Scientist: The target is glutaredoxin 2 from Exiguobacterium: MMPSKEHTTLTLYSRPGCTLCEEAAFLLDFVLDEFPDWTFEEVNIEEDAALSLRFLYEIPVVMHQSEIWSYGKFETETIRNRLLEKS

The starting antibody Fv, numbered sequentially along its heavy (H:) and light (L:) chains, is: VH: EVQLVESGAEVKKPGSSVKVSCMASGGRIDDHIISWVRQAPGQGLEWMGGITPSDGTTNYAQKFQGRVTITADASTSTVYMELSSLRSEDTAVYYCARAFKKRLFAKNPNPMTVWGQGTTVTVSS VL: QSALTQPASLSGSPGQSITISCSGSSSDIGDDNSVSWYQQHPGKAPKLIIYDDSNRLSGVSDRLSGSKSGTTASLTISGLQAEDEADYYCSSNGDNDKYVFGGGTKLTVL

Modelled complex:
Amino acid sequence: MMPSKEHTTLTLYSRPGCTLCEEAAFLLDFVLDEFPDWTFEEVNIEEDAALSLRFLYEIPVVMHQSEIWSYGKFETETIRNRLLEKS
Amino acid sequence: EVQLVESGAEVKKPGSSVKVSCMASGGRIDDHIISWVRQAPGQGLEWMGGITPSDGTTNYAQKFQGRVTITADASTSTVYMELSSLRSEDTAVYYCARAFKKRLFAKNPNPMTVWGQGTTVTVSS
Amino acid sequence: QSALTQPASLSGSPGQSITISCSGSSSDIGDDNSVSWYQQHPGKAPKLIIYDDSNRLSGVSDRLSGSKSGTTASLTISGLQAEDEADYYCSSNGDNDKYVFGGGTKLTVL
Repeated sequence: MMPSKEHTTLTLYSRPGCTLCEEAAFLLDFVLDEFPDWTFEEVNIEEDAALSLRFLYEIPVVMHQSEIWSYGKFETETIRNRLLEKS
Repeated sequence: EVQLVESGAEVKKPGSSVKVSCMASGGRIDDHIISWVRQAPGQGLEWMGGITPSDGTTNYAQKFQGRVTITADASTSTVYMELSSLRSEDTAVYYCARAFKKRLFAKNPNPMTVWGQGTTVTVSS
Repeated sequence: QSALTQPASLSGSPGQSITISCSGSSSDIGDDNSVSWYQQHPGKAPKLIIYDDSNRLSGVSDRLSGSKSGTTASLTISGLQAEDEADYYCSSNGDNDKYVFGGGTKLTVL
């Protein structure tokens, strides 16, 4: 049975004007070159009041399913290690 | 790891066309842009244009508009660059290079993170 | 035509610092543009070293640093080593997914 796309899709919580979030998106793309079955999507927290309340001071937030893998300054090795554990 | 492998060297006569291929392997394929950058002997890098393989959208440098055509074949993960009406000054090494597609809030396109080995095209009579 | 201007050549001795400049018009290299730097050793394809003006790509030595002020970007290499001998290109990553390269700088380590 093939896993659903949710098993290999990360979510990057972000907003317009977040310089750290722009850097995180680039670094995440760069890390995922090592993991071709994985991808990510961006979510604008400003479009949802609950997301803003939850993540405003935490962005960029990288999440897999319901588990936060990273928040604040993006740490490439942290994300790489989490991906290695899933492989 | 991501690799870009280009087709072999070409020798062409003035007035003819050349079509160079660039095959991508490894990495993700849907979130990328493939550009073509050339380098004449002893000269600098010159961006010619690019394509987003997922939807076929192209963007060409003004200098090459009308002479260059960039296409993609998703079934083979291959991008092609065709340059027509060749002249001696088109003698160069032609590189393909890959950049990540611009993300939702990015202001600028991403830099080229992976490069092919280059294809030498020689135009002489 | 709007091109990024770099010195054609520079040289330095091992251990010295050198700075390669890259200047252009405000539309090619200004507040709204992102500057990248590529290193090219003889016979090799270019390699990205600096992106978004000052960010080093993973694996690039911390001896290399980038900056931008006004319409001039700079690449500084400290502690010059023989392996730094290469051609260096700046690039502007502007809007509409168009790219502009500088003319390149041949760096010689003597």

Colleague: All structures and binding changes here are computer predictions, not experimental observations.

Scientist: What does H:F100Y do? In CDR-H3, H:Phe100 lies against the target's Phe26, Asp29, Phe30 and Asp33.

Colleague: It scores above the start and becomes the reference, the design to beat. H:Tyr100 moves onto the target's Ala25, Asp29 and Phe40 and hydrogen-bonds to Glu42. Its hydroxyl probably suits this partly acidic patch.

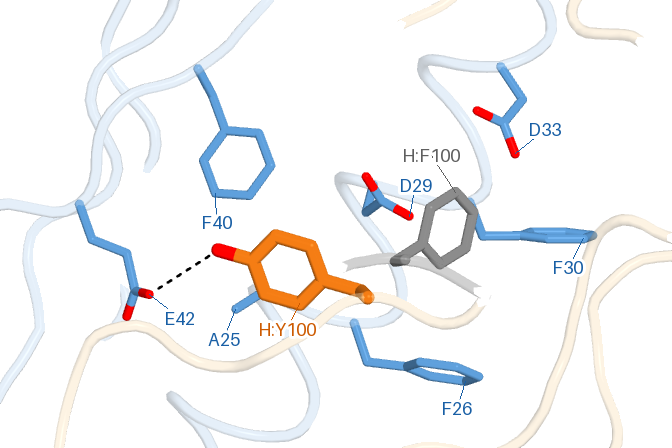
H:F100Y near target Phe26, Asp29, Phe40 and Glu42, with the old side chain gray, the new one orange and the target blue. Here and below, any dashes link polar atoms that lie close in one sampled model; the text counts only contacts that most of the models share.

Scientist: And H:R98P/H:A106V, in the same loop? H:Arg98 forms salt bridges with target Asp29 and Asp33, while H:Ala106 grazes Glu22.

Colleague: The pair is predicted to be very harmful. Proline keeps no stable contact, and valine only brushes Glu22 and Ala25. Losing a positive partner for two aspartates is the likely cost, though proline may also distort the loop.

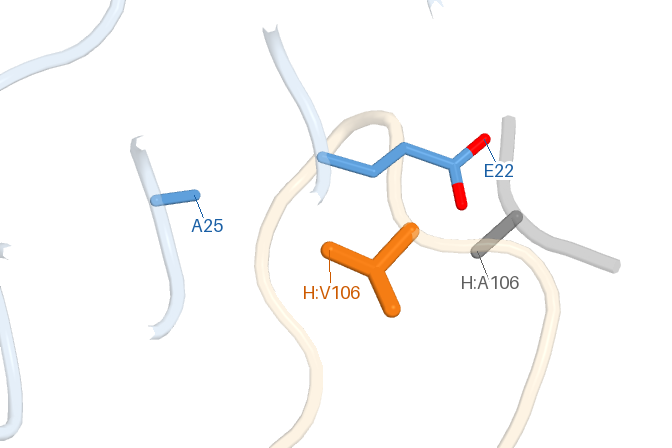
H:A106V beside target Glu22 and Ala25.

Scientist: What about H:R28G/H:T113G? H:Arg28 in CDR-H1 just reaches target Thr39, and H:Thr113 in CDR-H3 rests on Phe26 and Phe30.

Colleague: That scores far below the reference. The complex cannot be placed reliably, so the new contacts are unknown. Glycines may sacrifice packing and loosen both loops.

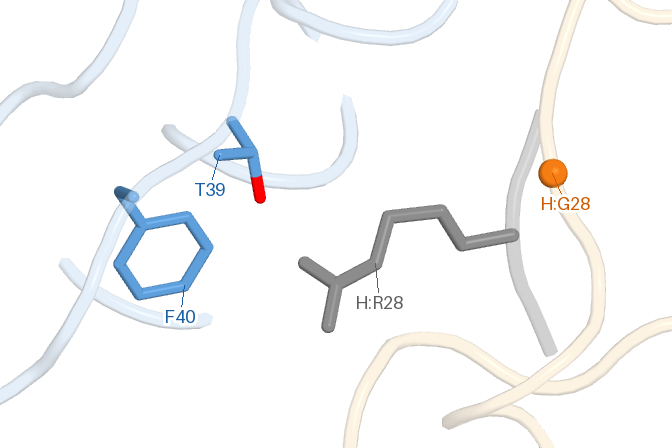
H:R28G near target Thr39 and Phe40.

Scientist: Take H:Y100H/H:N110H. H:Tyr100 holds that Ala25, Asp29, Phe40 and Glu42 patch, and H:Asn110 in CDR-H3 touches target Phe26.

Colleague: It is expected to reduce affinity sharply. Both histidines hydrogen-bond to Asp29, and H:His100 also to Asp33, but the binder shifts, taking H:Thr113 and L:Leu57 off Phe26. The new bonds apparently cannot replace the lost packing.

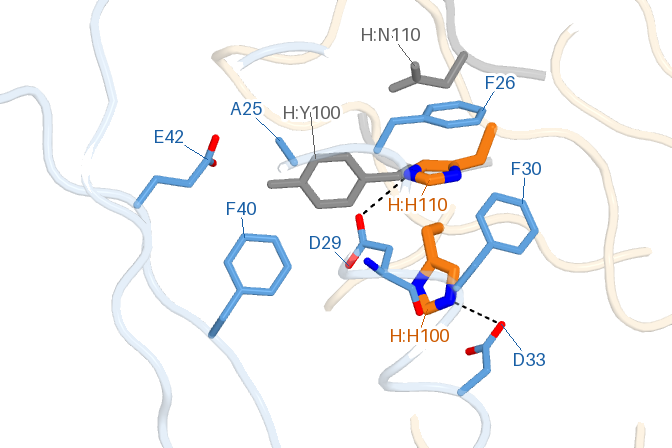
H:Y100H/H:N110H among target Phe26, Asp29, Asp33 and Phe40.

Scientist: How does H:P111V/L:L57R fare? H:Pro111 in CDR-H3 meets target Phe26, and L:Leu57 in CDR-L2 covers Phe26 and Phe30.

Colleague: It is computed to be highly unfavorable. The binder repositions, and neither new residue holds a contact. Valine lacks proline's rigidity, and charged arginine is probably a poor cover for these exposed helical phenylalanines.

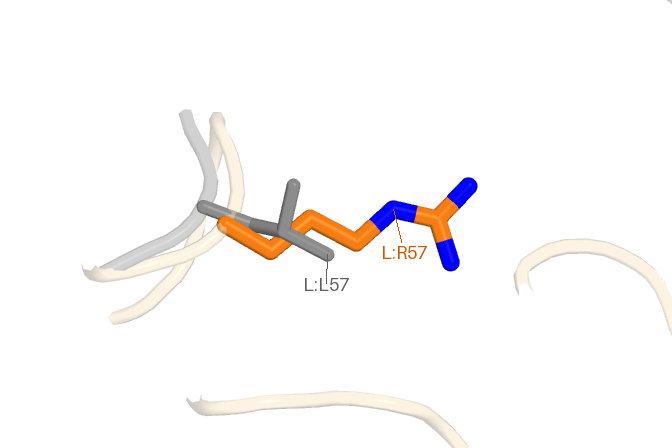
L:L57R, with the old binder overlaid on the new pose and no target residue near enough to draw.

Scientist: Consider H:F105H/H:A106S in CDR-H3. H:Phe105 leans on Pro16 in a target loop, and H:Ala106 skims Glu22.

Colleague: This is expected to enhance affinity, and it becomes the reference. Histidine keeps the Pro16 contact, while serine has no lasting partner. More polar residues may suit the acidic surroundings, but the contacts do not explain the gain.

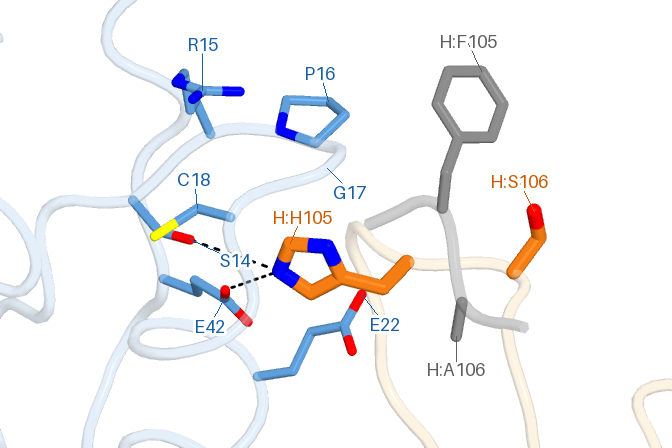
H:F105H/H:A106S near target Pro16, Glu22 and Glu42.

Scientist: What of H:T113I/L:S34Y? H:Thr113 sits on target Phe26 and Phe30, and L:Ser34 in CDR-L1 has no regular contact.

Colleague: The design scores well below the reference. Isoleucine touches the same two rings and tyrosine barely reaches Glu22, so the contacts offer no clear reason.

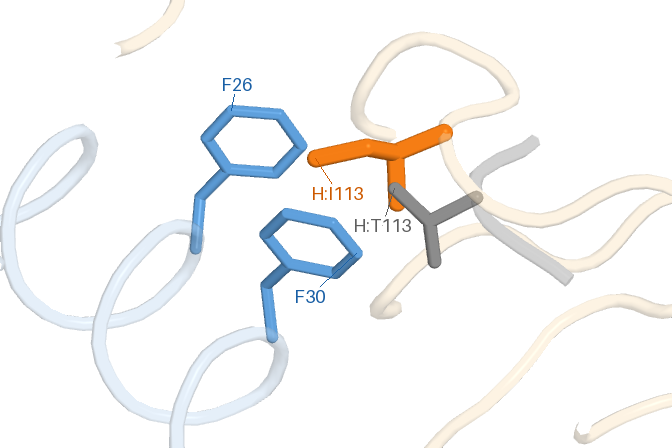
H:T113I against target Phe26 and Phe30.

Scientist: And H:K102F/H:T113I? H:Lys102 in CDR-H3 makes a salt bridge with target Glu22, and H:Thr113 touches those same rings.

Colleague: Together they are predicted to be strongly harmful. H:Phe102 trades the salt bridge for packing on Cys21, Glu22, Ala25 and Glu42. Isoleucine keeps both rings, but L:Ser58 loses its hydrogen bond to target Glu77. Either substitution could be responsible.

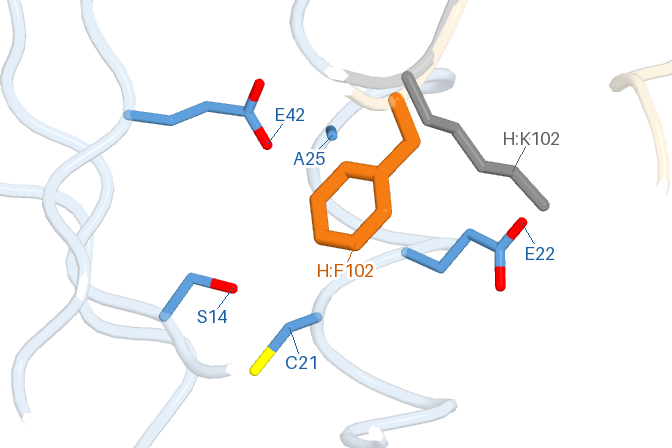
H:K102F among target Cys21, Glu22, Ala25 and Glu42.

Scientist: How about H:H105F/H:N110D? H:His105 contacts target Pro16, and H:Asn110 contacts Phe26.

Colleague: That is computed to be unfavorable. Both contacts persist, but the salt bridge from H:Lys102 to Glu22 disappears. Adding a negative charge near this acidic helix may hurt, as may giving up the histidine.

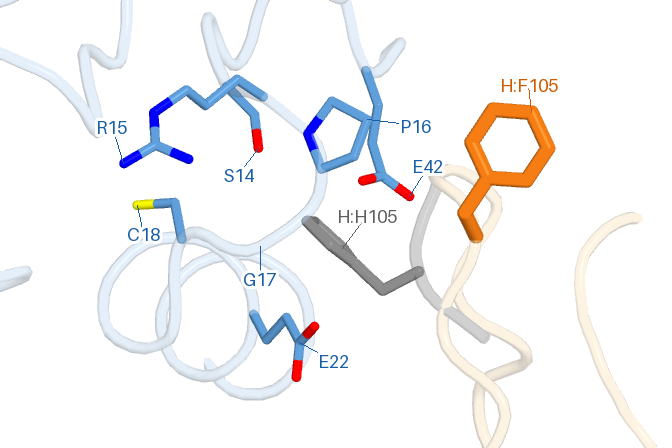
H:H105F near target Pro16, Glu22 and Glu42.

Scientist: Suppose we take H:Y100H/H:H105F. H:Tyr100 lies on target Ala25, Asp29 and Phe40, and H:His105 on Pro16.

Colleague: Affinity is expected to fall steeply. H:His100 bonds to Asp29 and Asp33, and H:Phe105 spreads over Ser14, Arg15, Pro16 and Asn44. Yet H:His32 and H:Arg98 let go of Asp29, and H:Lys102 of Glu22. Those polar links seem worth more than the added packing.

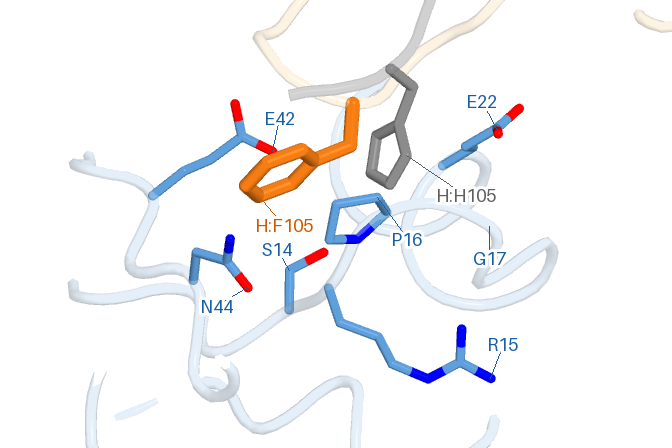
H:H105F beside target Ser14, Arg15, Pro16 and Asn44.

Scientist: And H:Y100F/H:H105F, replacing the same tyrosine on target Ala25, Asp29 and Phe40 and the same histidine on Pro16?

Colleague: It scores far below the reference. The pose shifts, H:Phe100 returns to Phe26, Asp29, Phe30 and Asp33, and the same three polar links break. This is the starting sequence plus H:A106S, which suggests that the serine alone does not account for the earlier gains.

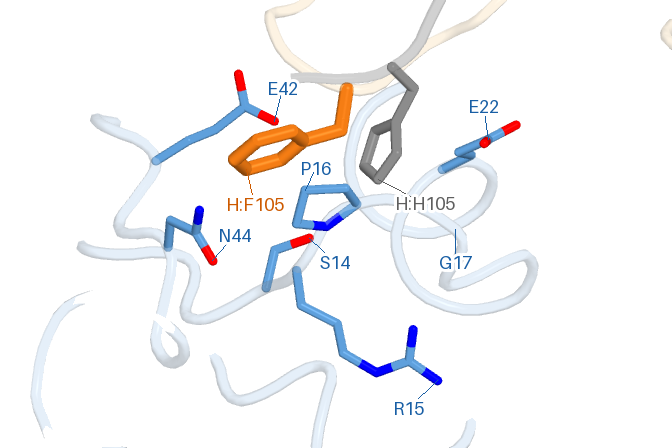
H:H105F with target Ser14, Arg15, Pro16 and Asn44 nearby.

Scientist: What does H:T113I do alone, where threonine meets target Phe26 and Phe30?

Colleague: It is predicted to be harmful. Isoleucine retains both contacts, but its surroundings adjust: H:Val114 reaches Phe30, and H:Gln3 replaces H:Val2 on Asp33. The site may be too snug for a larger side chain, even a hydrophobic one. This could explain part of the loss in both pairs containing it.

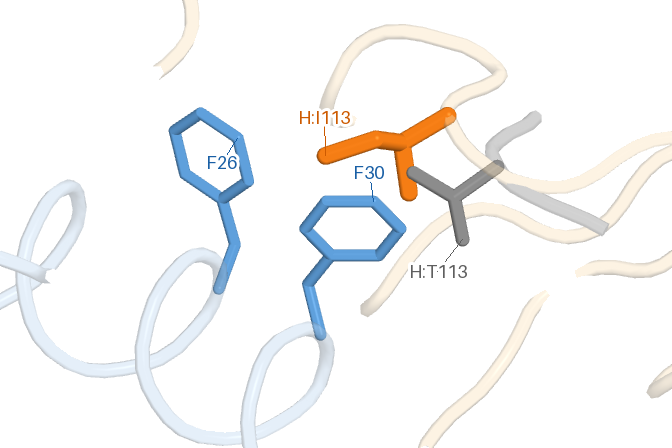
H:T113I beside target Phe26 and Phe30.

Scientist: What happens with H:Y100A/L:N55Q? H:Tyr100 covers target Ala25, Asp29 and Phe40, and L:Asn55 in CDR-L2 hydrogen-bonds to Glu23.

Colleague: The combination is computed to be very unfavorable. Alanine touches only Phe26, glutamine scarcely meets Glu23, and L:Tyr51 loses its own bond to Glu23. Alanine is presumably too small for the patch, and glutamine may be too long to keep the bonding geometry.

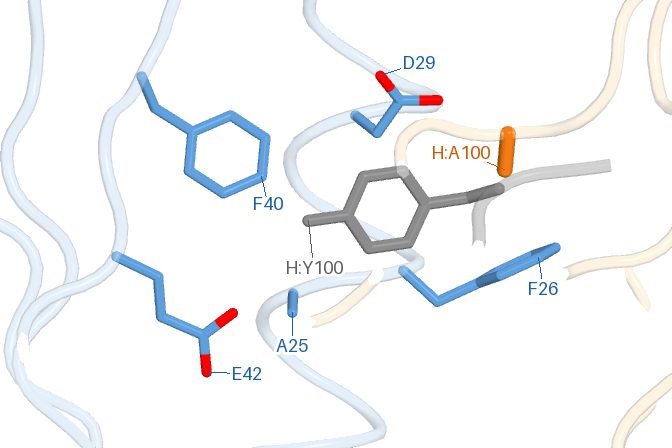
H:Y100A near target Ala25, Phe26, Asp29 and Phe40.

Scientist: And L:N55D/L:L57N? L:Asn55 bonds to target Glu23, and L:Leu57 lies over Phe26 and Phe30.

Colleague: A large reduction in affinity is expected. Aspartate puts a negative charge beside Glu23, asparagine leaves the rings, and the L:Tyr51 bond to Glu23 goes too. Repulsion and lost hydrophobic cover probably both contribute.

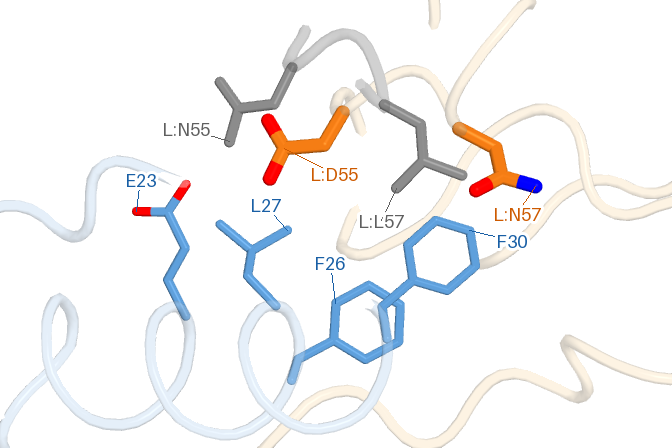
L:N55D/L:L57N facing target Glu23, Phe26, Leu27 and Phe30.

Scientist: How does H:P111F compare? H:Pro111 nestles against target Phe26.

Colleague: It scores far below the reference. Phenylalanine finds no stable contact, and the binder shifts, separating H:Arg98 from Asp29, H:Tyr100 from Phe40 and H:Asn110 from Phe26. The design with valine here also moved, so proline likely sets the loop's shape.

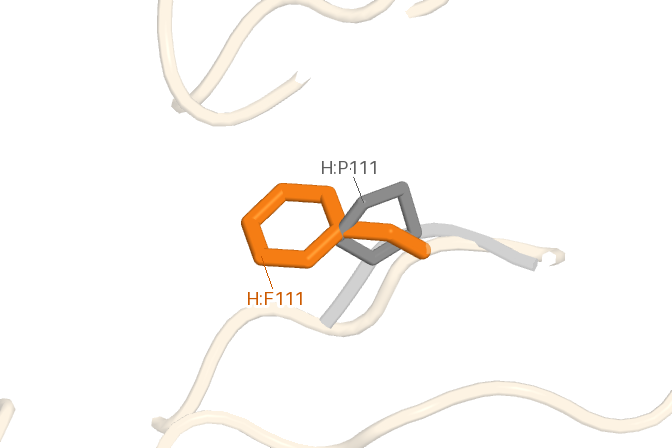
H:P111F, with the old binder overlaid on the new pose and no target residue within drawing range.

Scientist: What about H:Y100F/L:Y51F? H:Tyr100 contacts target Ala25, Asp29 and Phe40. The framework residue L:Tyr51 bonds to Glu23 and packs against it, Phe26 and Leu27.

Colleague: Removing both hydroxyls is predicted to be very harmful. H:Phe100 slides back toward Phe26, Phe30 and Asp33, while L:Phe51 keeps Phe26 and Leu27 but loses Glu23. The hydroxyls seem to help position the rings, though their separate shares are unknown.

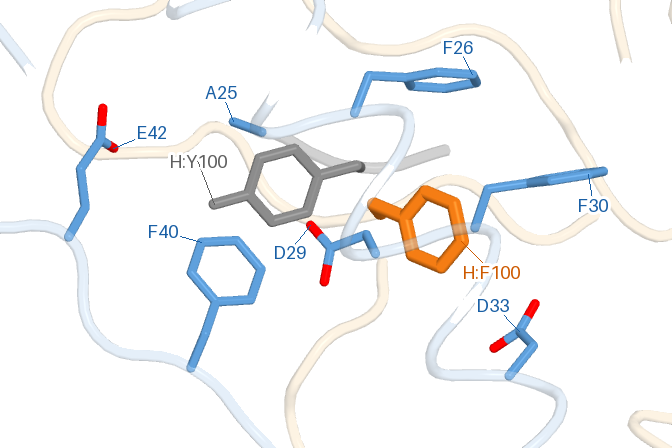
H:Y100F among target Phe26, Asp29, Phe30, Asp33 and Phe40.

Scientist: And H:K102F/L:S34Y? H:Lys102 pairs with target Glu22, and L:Ser34 has no steady partner.

Colleague: This scores above the reference and replaces it. H:Phe102 packs against Glu22, Ala25 and Phe26, H:His105 gains Cys21, and H:Lys107 reaches Glu22. L:Tyr34 makes no consistent contact. The new packing may outweigh the salt bridge, but neither substitution appears alone. Each scored poorly alongside H:T113I, so a losing pair need not condemn both members.

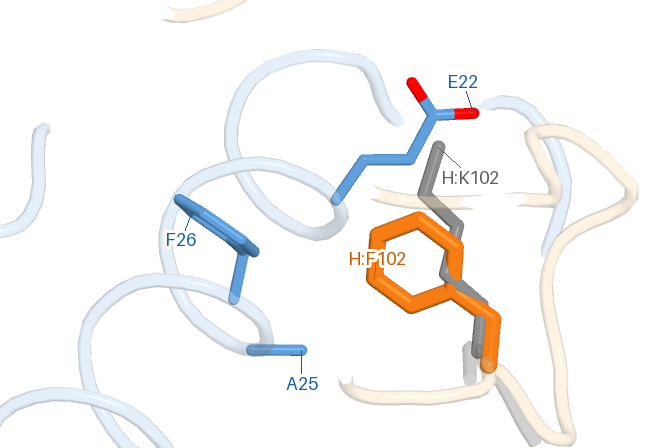
H:K102F against target Glu22, Ala25 and Phe26.

Scientist: Which design is best overall?

Colleague: That one, carrying H:F100Y/H:K102F/H:F105H/H:A106S/L:S34Y. It scores far above the start, with a confidently predicted interface: VH: EVQLVESGAEVKKPGSSVKVSCMASGGRIDDHIISWVRQAPGQGLEWMGGITPSDGTTNYAQKFQGRVTITADASTSTVYMELSSLRSEDTAVYYCARAYKFRLHSKNPNPMTVWGQGTTVTVSS VL: QSALTQPASLSGSPGQSITISCSGSSSDIGDDNYVSWYQQHPGKAPKLIIYDDSNRLSGVSDRLSGSKSGTTASLTISGLQAEDEADYYCSSNGDNDKYVFGGGTKLTVL

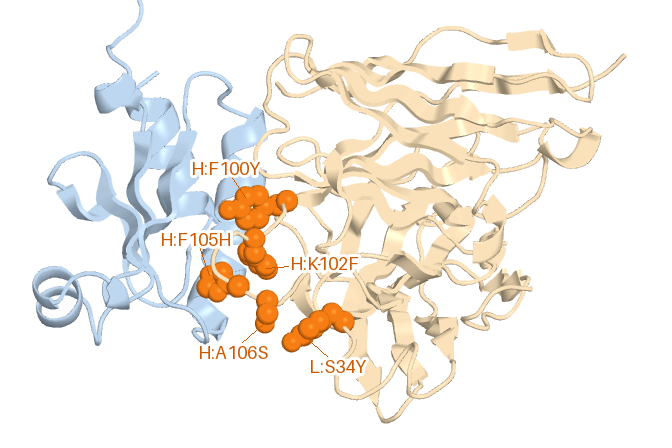
The final complex, with the target pale blue, the binder pale orange and side chains that differ from the start as orange spheres.

Scientist: So what does this target want from a binder?

Colleague: The predictions favor close packing on its helical Phe26 and Phe30, with polar partners for the acidic residues around them. Rigid H:Pro111, compact H:Thr113 and hydrophobic L:Leu57 cover the rings, helped by H:Asn110. Positive H:Arg98 pairs with Asp29 and Asp33, and the neutral donors L:Tyr51 and L:Asn55 bond to Glu23.

Tyrosine is preferred at H:100, against Ala25, Asp29 and Phe40. With less certainty, since they arrived in pairs, the predictions support phenylalanine at H:102 and histidine at H:105, which in the best design bonds to target Ser14 and Glu42.

They argue against extra bulk at H:111 or H:113, and paired substitutions caution against removing H:Arg98 or the interface tyrosines' hydroxyls, making L:57 polar, or adding negative charge near the target's acidic helix.